# Designing a minibinder for a probable chorismate pyruvate-lyase

The target is a probable chorismate pyruvate-lyase from Aliidiomarina minuta.

Target sequence: MVSDTLFSGSRWDFLRPKTIPDTLANWLFDSGSLTAKLKALNPDFEVEVLRHANGRIYHDEVALLEKDVPCQVREVILRSAGLPVVFARSVIPNADDASLNALNSIGNQPLGEALFSRSDVTHGPIAVTQFSAQSNMASFNEELLGSRQALWGRRRKFEITDNPVLVTEVFLSSAPCYKEPA

Starting binder: SPLLRELAELRAALRELEARIEEMERELEAQGGDGDEELKAAIDQAKKEALLIKGRIERVERMYAAQQ

This is the structural model for those sequences.
């Protein structure tokens, strides 16, 4: 009965929430490269690849992909100064396309740099969700970081030569977007 | 059946999305129908997603019927 996905229970919304702090909003709705933003804060940046293989897409992801095609799923932790700050999940179609093959071959390199370095990539609108403290995503964060809280995620659809690529980024509890200014 | 489970999940997702669209449309109506561009864009994008879900439901229904 219950879906066993990390994004179970999420409701993705294109409308900017009216009640979130400006610090959080500046991170959620920054249309540029998240990797570049993290590196600008601290050059001690690392991509830890958890999985990059053929995989089943989540039901909440299906509506954003116009075709039911086999996909590669890439899941990573972005680390800043050794701390896990972002969980990212990318859904990349298995198509006979040189650009998609390049994305599926990047190894430990940041996917965002590959996407934002290309002039042939169309960037879709940002949708956001809040994962409750009781969510699977919050449990994942608790296993990594020892704390449990509500977490914010963002999602964009990119298009590369008519091939959709879906990128979801969840700000983990140690992320700078949750820190109050002094 | 995996197909019937998928249909149930897609139909639930569609219901939730349609409820959100209705909520946003009520907000736009409260602004006299000339609400800000951000609200209009969010509604338009959500409606595109609803169409994609409906199309997926139709494809899965055809697959299920073909197995009968």
């Amino acid at each position: 009965m219950v879906s066993d996905t990390l994004f179970s229970g999420s409701r993705w919304d294109f409308l900017r929430p009216k009640t979130i702090p400006d610090t959080l909003a500046n991170w959620l709705f920054d249309s540029g490269s998240l990797t570049a933003k993290l590196k600008a804060l601290n050059p001690d940046f690392e991509v830890e690849v958890l999985r990059h293989a053929n995989g089943r897409i989540y039901h909440d992801e299906v509506a954003l992909l116009e075709k039911d095609v086999p996909c590669q799923v890439r899941e990573v932790i972005l680390r800043s100064a050794g701390l896990p700050v972002v969980f990212a999940r990318s859904v990349i179609p298995n198509a006979d396309d040189a650009s998609l093959n390049a994305l599926n071959s990047i190894g430990n390199q940041p996917l965002g740099e590959a996407l934002f370095s290309r002039s042939d990539v169309t960037h879709g609108p940002i949708a956001v969700t809040q994962f409750s403290a009781q969510s699977n995503m919050a449990s994942f964060n608790e296993e990594l970081l020892g704390s449990r809280q509500a977490l914010w995620g963002r999602r964009r659809k990119f298009e590369i030569t008519d091939n959709p690529v879906l990128v979801t980024e969840v700000f983990l509890s140690s992320a700078p977007c949750y820190k109050e200014p002094a | 059946s995996p197909l019937l489970r998928e249909l149930a999940e897609l139909r639930a997702a569609l219901r939730e999305l349609e409820a959100r669209i209705e909520e946003m449309e009520r907000e736009l109506e409260a602004q006299g129908g000339d609400g800000d561009e951000e609200l209009k864009a969010a509604i338009d994008q959500a409606k595109k997603e609803a169409l994609l879900i409906k199309g997926r439901i139709e494809r899965v229904e055809r697959m299920y019927a073909a197995q009968q």

All structures and binding effects described here are computed, not measured.

## The face of helix 2

The first candidate makes three replacements in the binder's second helix: A42F, Q45F and R56N. The starting design has no reliable placement on the target, so the old residues have no assignable contacts. The predicted effect is negative. The variant cannot be placed either, which leaves the decline unexplained, and the starting design remains the running best.

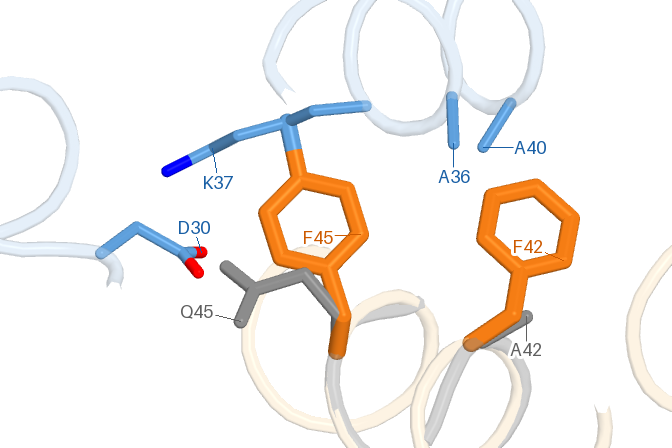
Q45F and A42F near target Asp30, Ala36, Lys37 and Ala40, with old side chains in gray, new ones in orange and target residues in blue. Here and below, any dashes link polar atoms that lie close in one sampled model; only those that persist from model to model count as bonds in the text.

Next, E49M exchanges a helix 2 glutamate, also without defined partners, for methionine. Computed binding goes up sharply, and this candidate becomes the running best. The binder now has a defined position, with Met49 against target Phe14. A flexible, nonpolar side chain probably suits the aromatic ring much better than a carboxylate, which is costly to remove from water.

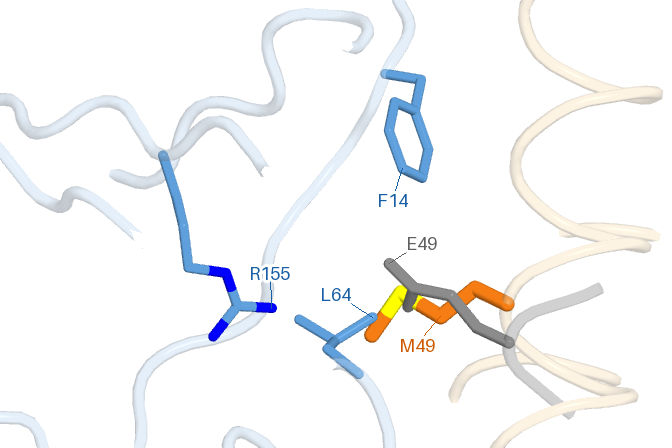
E49M with target Phe14, Leu64 and Arg155.

A42E puts a glutamate where the binder's Ala42 rests against target Phe14 and Leu15. Predicted affinity is far lower. No convincing complex emerges, suggesting that this nonpolar spot cannot accept the added length, the charge, or both.

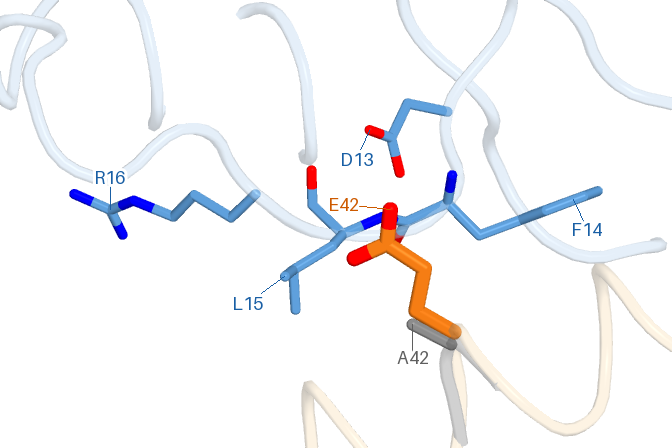
A42E with target Asp13, Phe14, Leu15 and Arg16.

A42M, L52T and R56H change that same alanine and two residues farther along helix 2. Leu52 touches target Leu64 and Glu66, while Arg56 lies against target Val62 and Ala63 and forms a salt bridge with Asp68. The combination is predicted to be strongly deleterious. The binder loses its defined placement. Crowding at 42, added polarity at 52 and a lost charge pair at 56 are all plausible causes, but they cannot be separated.

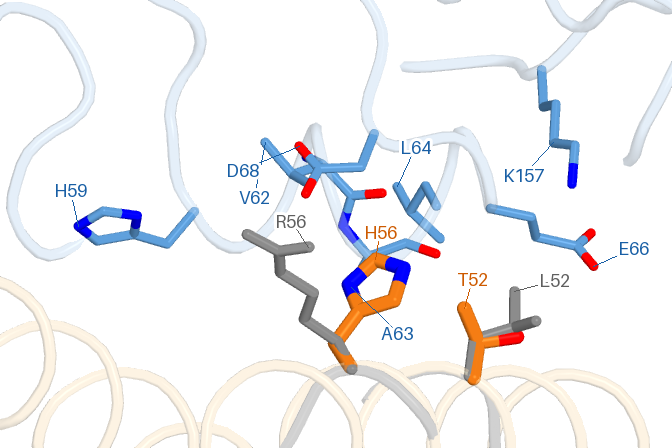
R56H and L52T with target residues including Val62, Ala63, Leu64, Glu66 and Asp68.

## Contacts across both helices

E6Q and R20L in helix 1 come together with R56K. In the running best, Glu6 touches target His59, Arg20 pairs with target Asp13, and Arg56 pairs with target Asp68. Computed binding goes down steeply. With no dependable pose there are no new contacts to inspect, although disturbing both salt bridges at once could account for the loss.

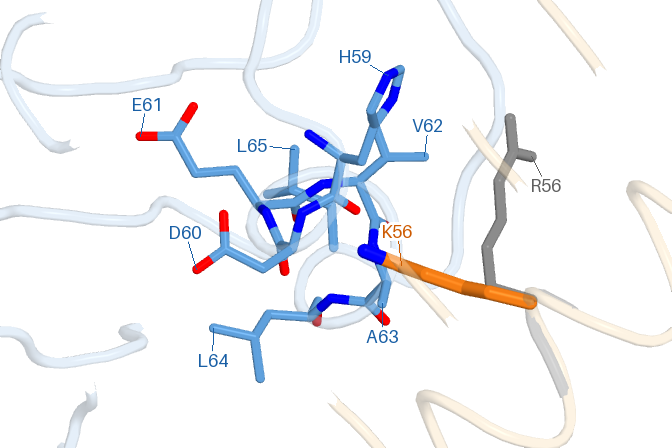
R56K beside the target stretch from His59 to Leu65.

The next candidate combines E38D, A42S and Q45M in helix 2. Glu38 touches target Leu15 and hydrogen bonds to the backbone of Arg16; Ala42 meets target Phe14 and Leu15; and Gln45 lies against target Phe14 and Pro125. These replacements are predicted to destabilize the complex greatly. The binding arrangement becomes uncertain. The shorter aspartate may fail to reach the target backbone, or serine may bury an unpaired hydroxyl, but no single replacement can be blamed.

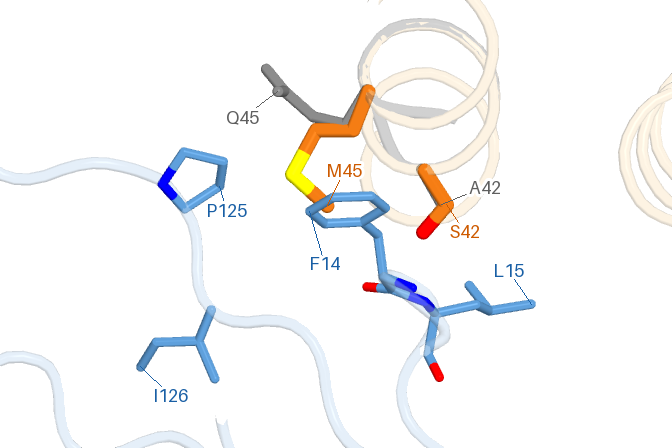
Q45M and A42S with target Phe14, Leu15, Pro125 and Ile126.

E16D, R20Q and L52V each shorten a binder side chain. In helix 1, Glu16 touches target Arg11 and Arg20 pairs with target Asp13; in helix 2, Leu52 contacts target Leu64 and Glu66. Predicted affinity is higher, and all three replacements join Met49 in the running best.

Asp16 now forms a salt bridge with target Arg11. Gln20 rests against target Asp13 and hydrogen bonds to the backbone of Trp12 and Phe14, while Val52 meets target Ala63 and Glu66. The whole binder also shifts. Its Glu23, Met24 and Ala42 gain contacts with target Leu15, Phe14 and Pro125, respectively, while its Glu9 leaves target His59 and its Glu27 loses a salt bridge to target Lys18. An amide can both donate and accept hydrogen bonds, so glutamine may suit the exposed loop backbone, but the gain belongs to the three replacements together.

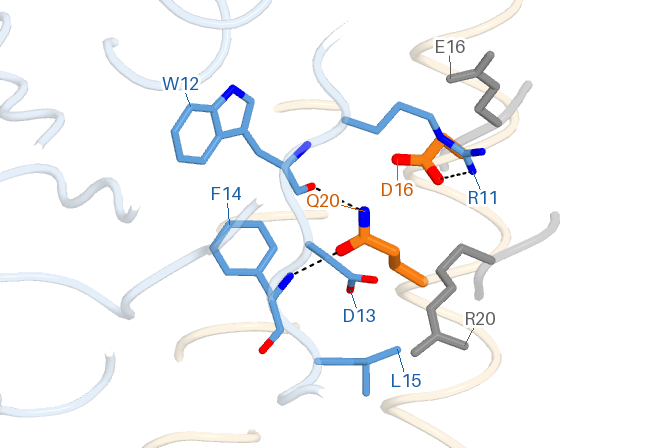
R20Q and E16D along the target loop from Arg11 to Leu15.

## The rim and center of the interface

R56K now appears alone. In the shifted pose, the binder's Arg56 only grazes target His59. The replacement is predicted to be deleterious. Lys56 keeps the positive charge but finds no lasting partner on the target. Arginine's longer reach may matter, though so faint a contact does not really explain the result.

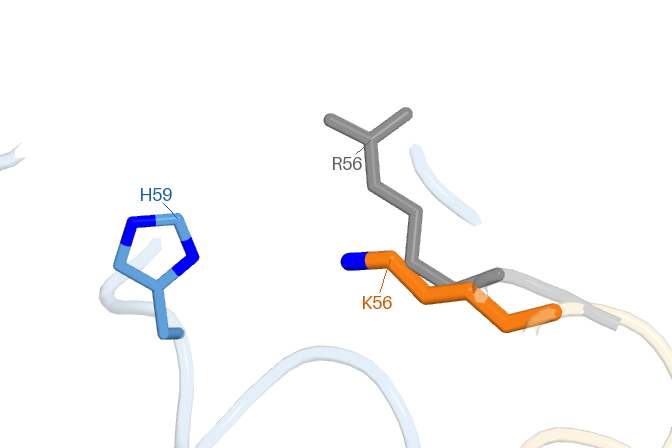
R56K with target His59.

E23D, A42E and I53D alter three packing residues: Glu23 touches target Leu15, Ala42 sits against target Phe14 and Pro125, and Ile53 meets target Ala63. The predicted effect is strongly negative. The binder can no longer be positioned reliably. A42E was very unfavorable alone in the earlier pose and may be sufficient here, so little can be concluded about either aspartate.

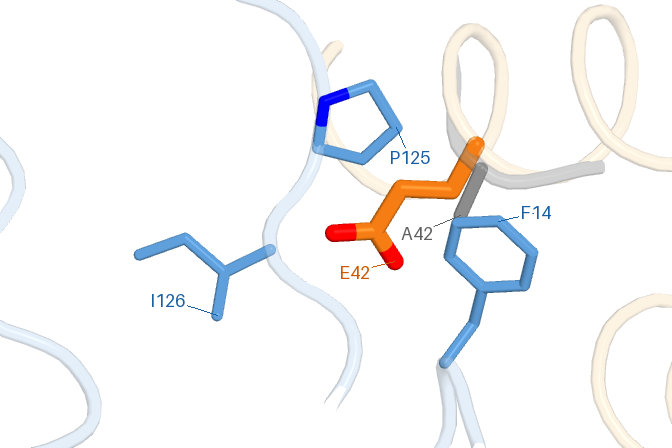
A42E with target Phe14, Pro125 and Ile126.

K48R replaces a helix 2 lysine that lies against target Glu66. Computed binding is about the same, and the running best keeps Lys48. Arg48 retains the contact and adds a salt bridge to target Glu66, while binder Gln45 gains a contact with target Pro125. However, the arginine also approaches target Lys157, so repulsion may offset the new attraction.

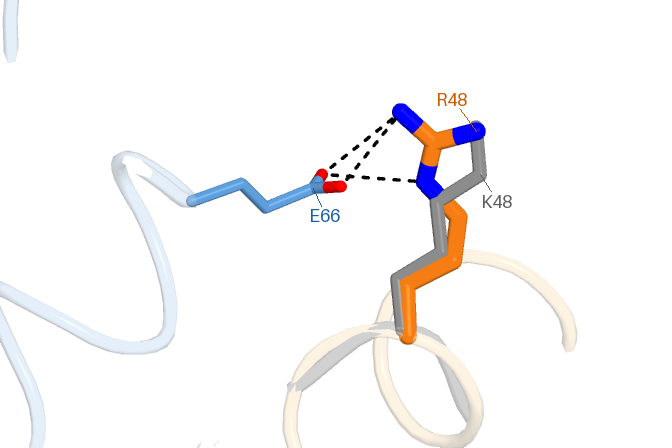
K48R with target Glu66.

E37P introduces proline at a binder position that has no persistent contact with the target. It is predicted to be neutral and is not carried forward. Pro37 makes no lasting contact either. Proline usually disrupts helices, but this position lies at the beginning of helix 2, where its missing backbone NH probably costs little.

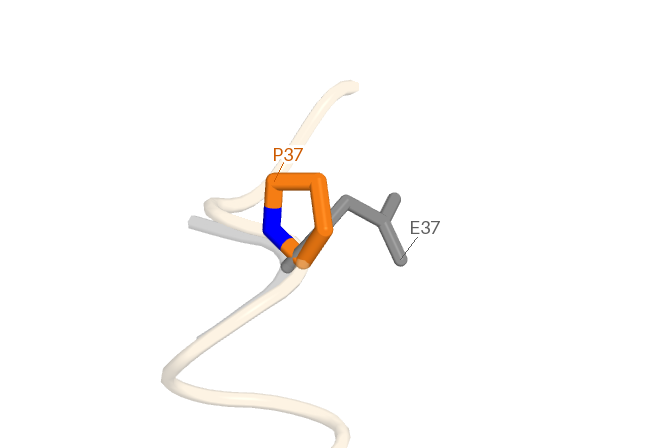
E37P on the binder, with no target residue near enough to be drawn.

## Around the target's Arg11 to Leu15 loop

M24Y, Q45D and R56L span both helices. Met24 covers target Phe14 and Leu15; Gln45 touches target Phe14 and Leu64 and hydrogen bonds to Glu66 and Lys157; and Arg56 brushes target His59. Predicted affinity is much lower.

Tyr24 keeps the packing and adds hydrogen bonds to target Asp13 and the Phe14 backbone, and binder Arg59 gains a salt bridge with target Asp68. Against this, Asp45 loses the glutamine's contacts and brings a negative charge near target Glu66, while Leu56 only skims the target. Binder Asp16 also loses its bridge to target Arg11, and binder Gln20 lets go of target Asp13 and the Phe14 backbone. The repulsion and lost contacts likely outweigh the new bonds.

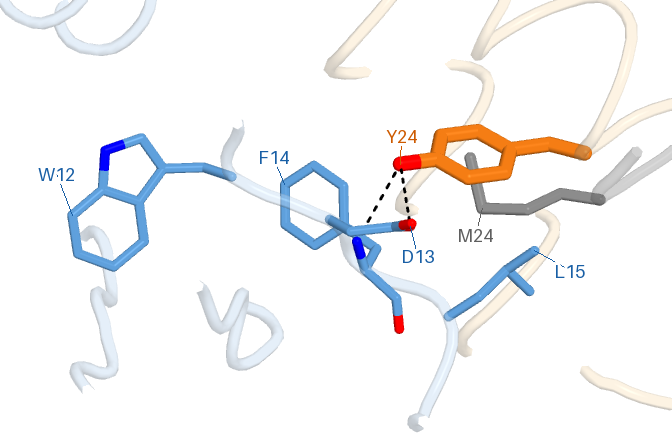
M24Y with target Trp12, Asp13, Phe14 and Leu15.

D16L, E23T and R56Y replace the binder's salt bridge partner for target Arg11, a contact with target Leu15, and the arginine near target His59. The set is predicted to destabilize the complex severely, and no trustworthy pose remains. Leucine cannot form the charge pair, which is one possible cause among the three changes.

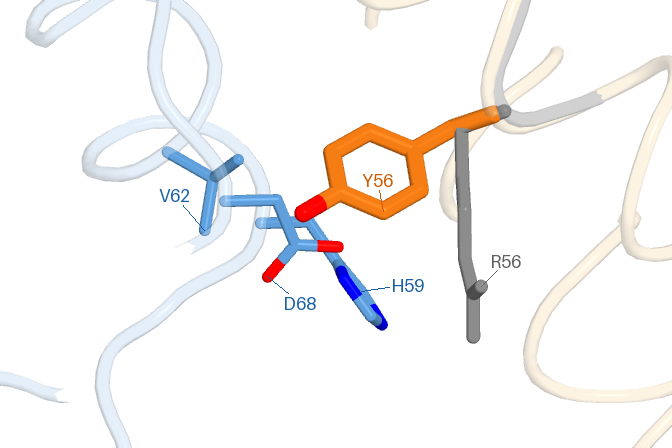
R56Y with target His59, Val62 and Asp68.

Another candidate joins D16L to E6D and A42M. Glu6 touches and hydrogen bonds to target His59, Asp16 pairs with target Arg11, and Ala42 fits against target Phe14 and Pro125. Computed binding goes down by a large margin. The binder's position is unresolved. Shorter reach at 6, lost charge at 16 and extra bulk at 42 could each contribute.

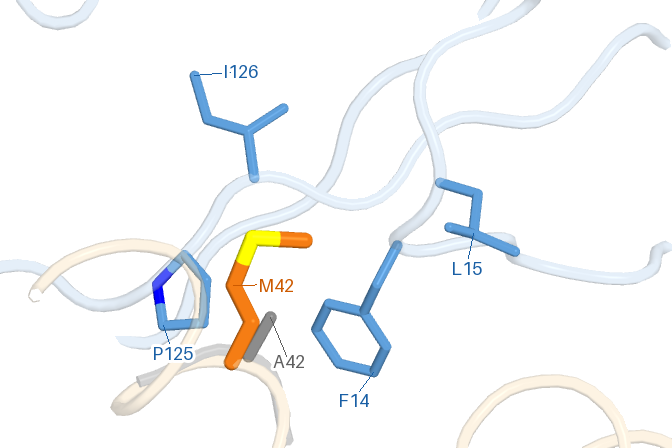
A42M with target Phe14, Leu15, Pro125 and Ile126.

Q20F changes only the binder glutamine that touches target Asp13 and bonds to the backbone of Trp12 and Phe14. The predicted effect is negative and large, and the complex has no well-defined arrangement. A phenyl ring cannot replace those hydrogen bonds. Since the sizeable Arg20 supported a pose, whereas the candidate containing Leu20 did not, polarity seems to matter more here than size alone.

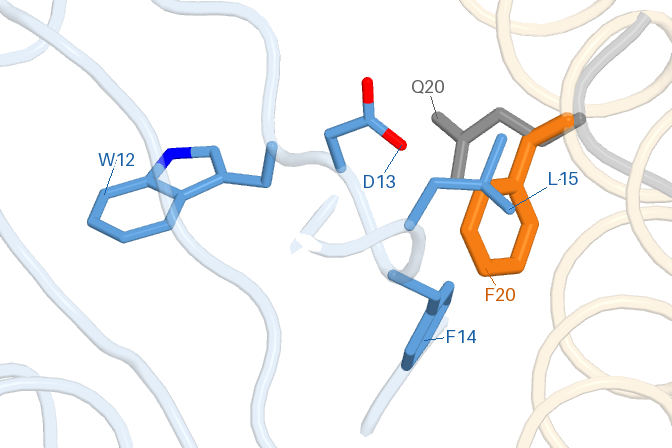
Q20F with target Trp12, Asp13, Phe14 and Leu15.

## Beside target Leu15, Ala63 and Glu66

E23D, E27K and Q45N come next. The binder's Glu23 rests on target Leu15, which its Glu27 only just reaches, and its Gln45 links target Phe14, Leu64, Glu66 and Lys157. Together the replacements are predicted to be highly deleterious. No clear binding mode survives. Asparagine keeps the amide but may be too short to span the same partners, although the helix 1 changes could also be responsible.

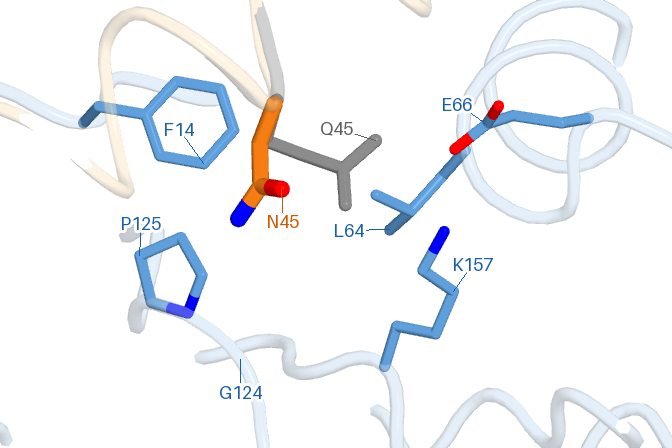
Q45N with target residues including Phe14, Leu64, Glu66 and Lys157.

I53T substitutes threonine for the helix 2 isoleucine that contacts target Ala63. Predicted affinity is essentially unchanged, and the running best keeps Ile53. Thr53 makes only glancing contact with that alanine, which suggests that close packing here contributes little.

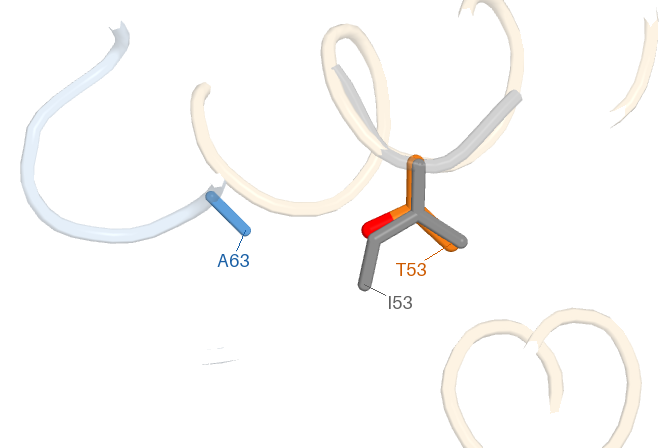
I53T with target Ala63.

## The interface as a whole

The best design overall carries E16D, R20Q, E49M and L52V. Its predicted affinity is far higher than that of the starting binder, and its interface is modelled with confidence.

Final binder: SPLLRELAELRAALRDLEAQIEEMERELEAQGGDGDEELKAAIDQAKKMALVIKGRIERVERMYAAQQ

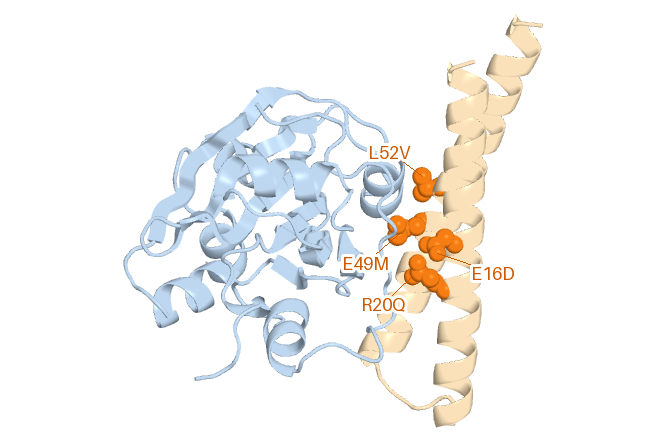
The final complex, with the target in pale blue, the binder in pale orange and the side chains that differ from the start as orange spheres.

The predictions favor a binder that surrounds target Phe14 with nonpolar surface. The clearest evidence is for methionine at binder position 49, which also reaches target Ala63 and Leu64. Binder Met24, Ala42 and Ala46 add to the packing around the ring, and Val52 extends the contact toward target Ala63 and Glu66. Position 42 appears best kept small and nonpolar: every candidate that changes it has lower computed binding, though only glutamate is tested alone.

Around this center, the predictions favor well-matched polar groups: binder Gln20 for the target's Trp12 and Phe14 backbone, Asp16 for target Arg11, Gln45 for target Glu66 and Lys157, and Glu6 for target His59. Of these, only Gln20 is supported by a single replacement. Arginine is preferred to lysine at binder position 56 for reasons the contacts leave unclear, while E37P, K48R and I53T are tolerated without predicted gain.

The predictions argue against glutamate at binder positions 42 and 49 and phenylalanine at 20. Less directly, they discourage an acid beside target Glu66, the loss of the charge partner for target Arg11, and shortening of the binder's Gln45.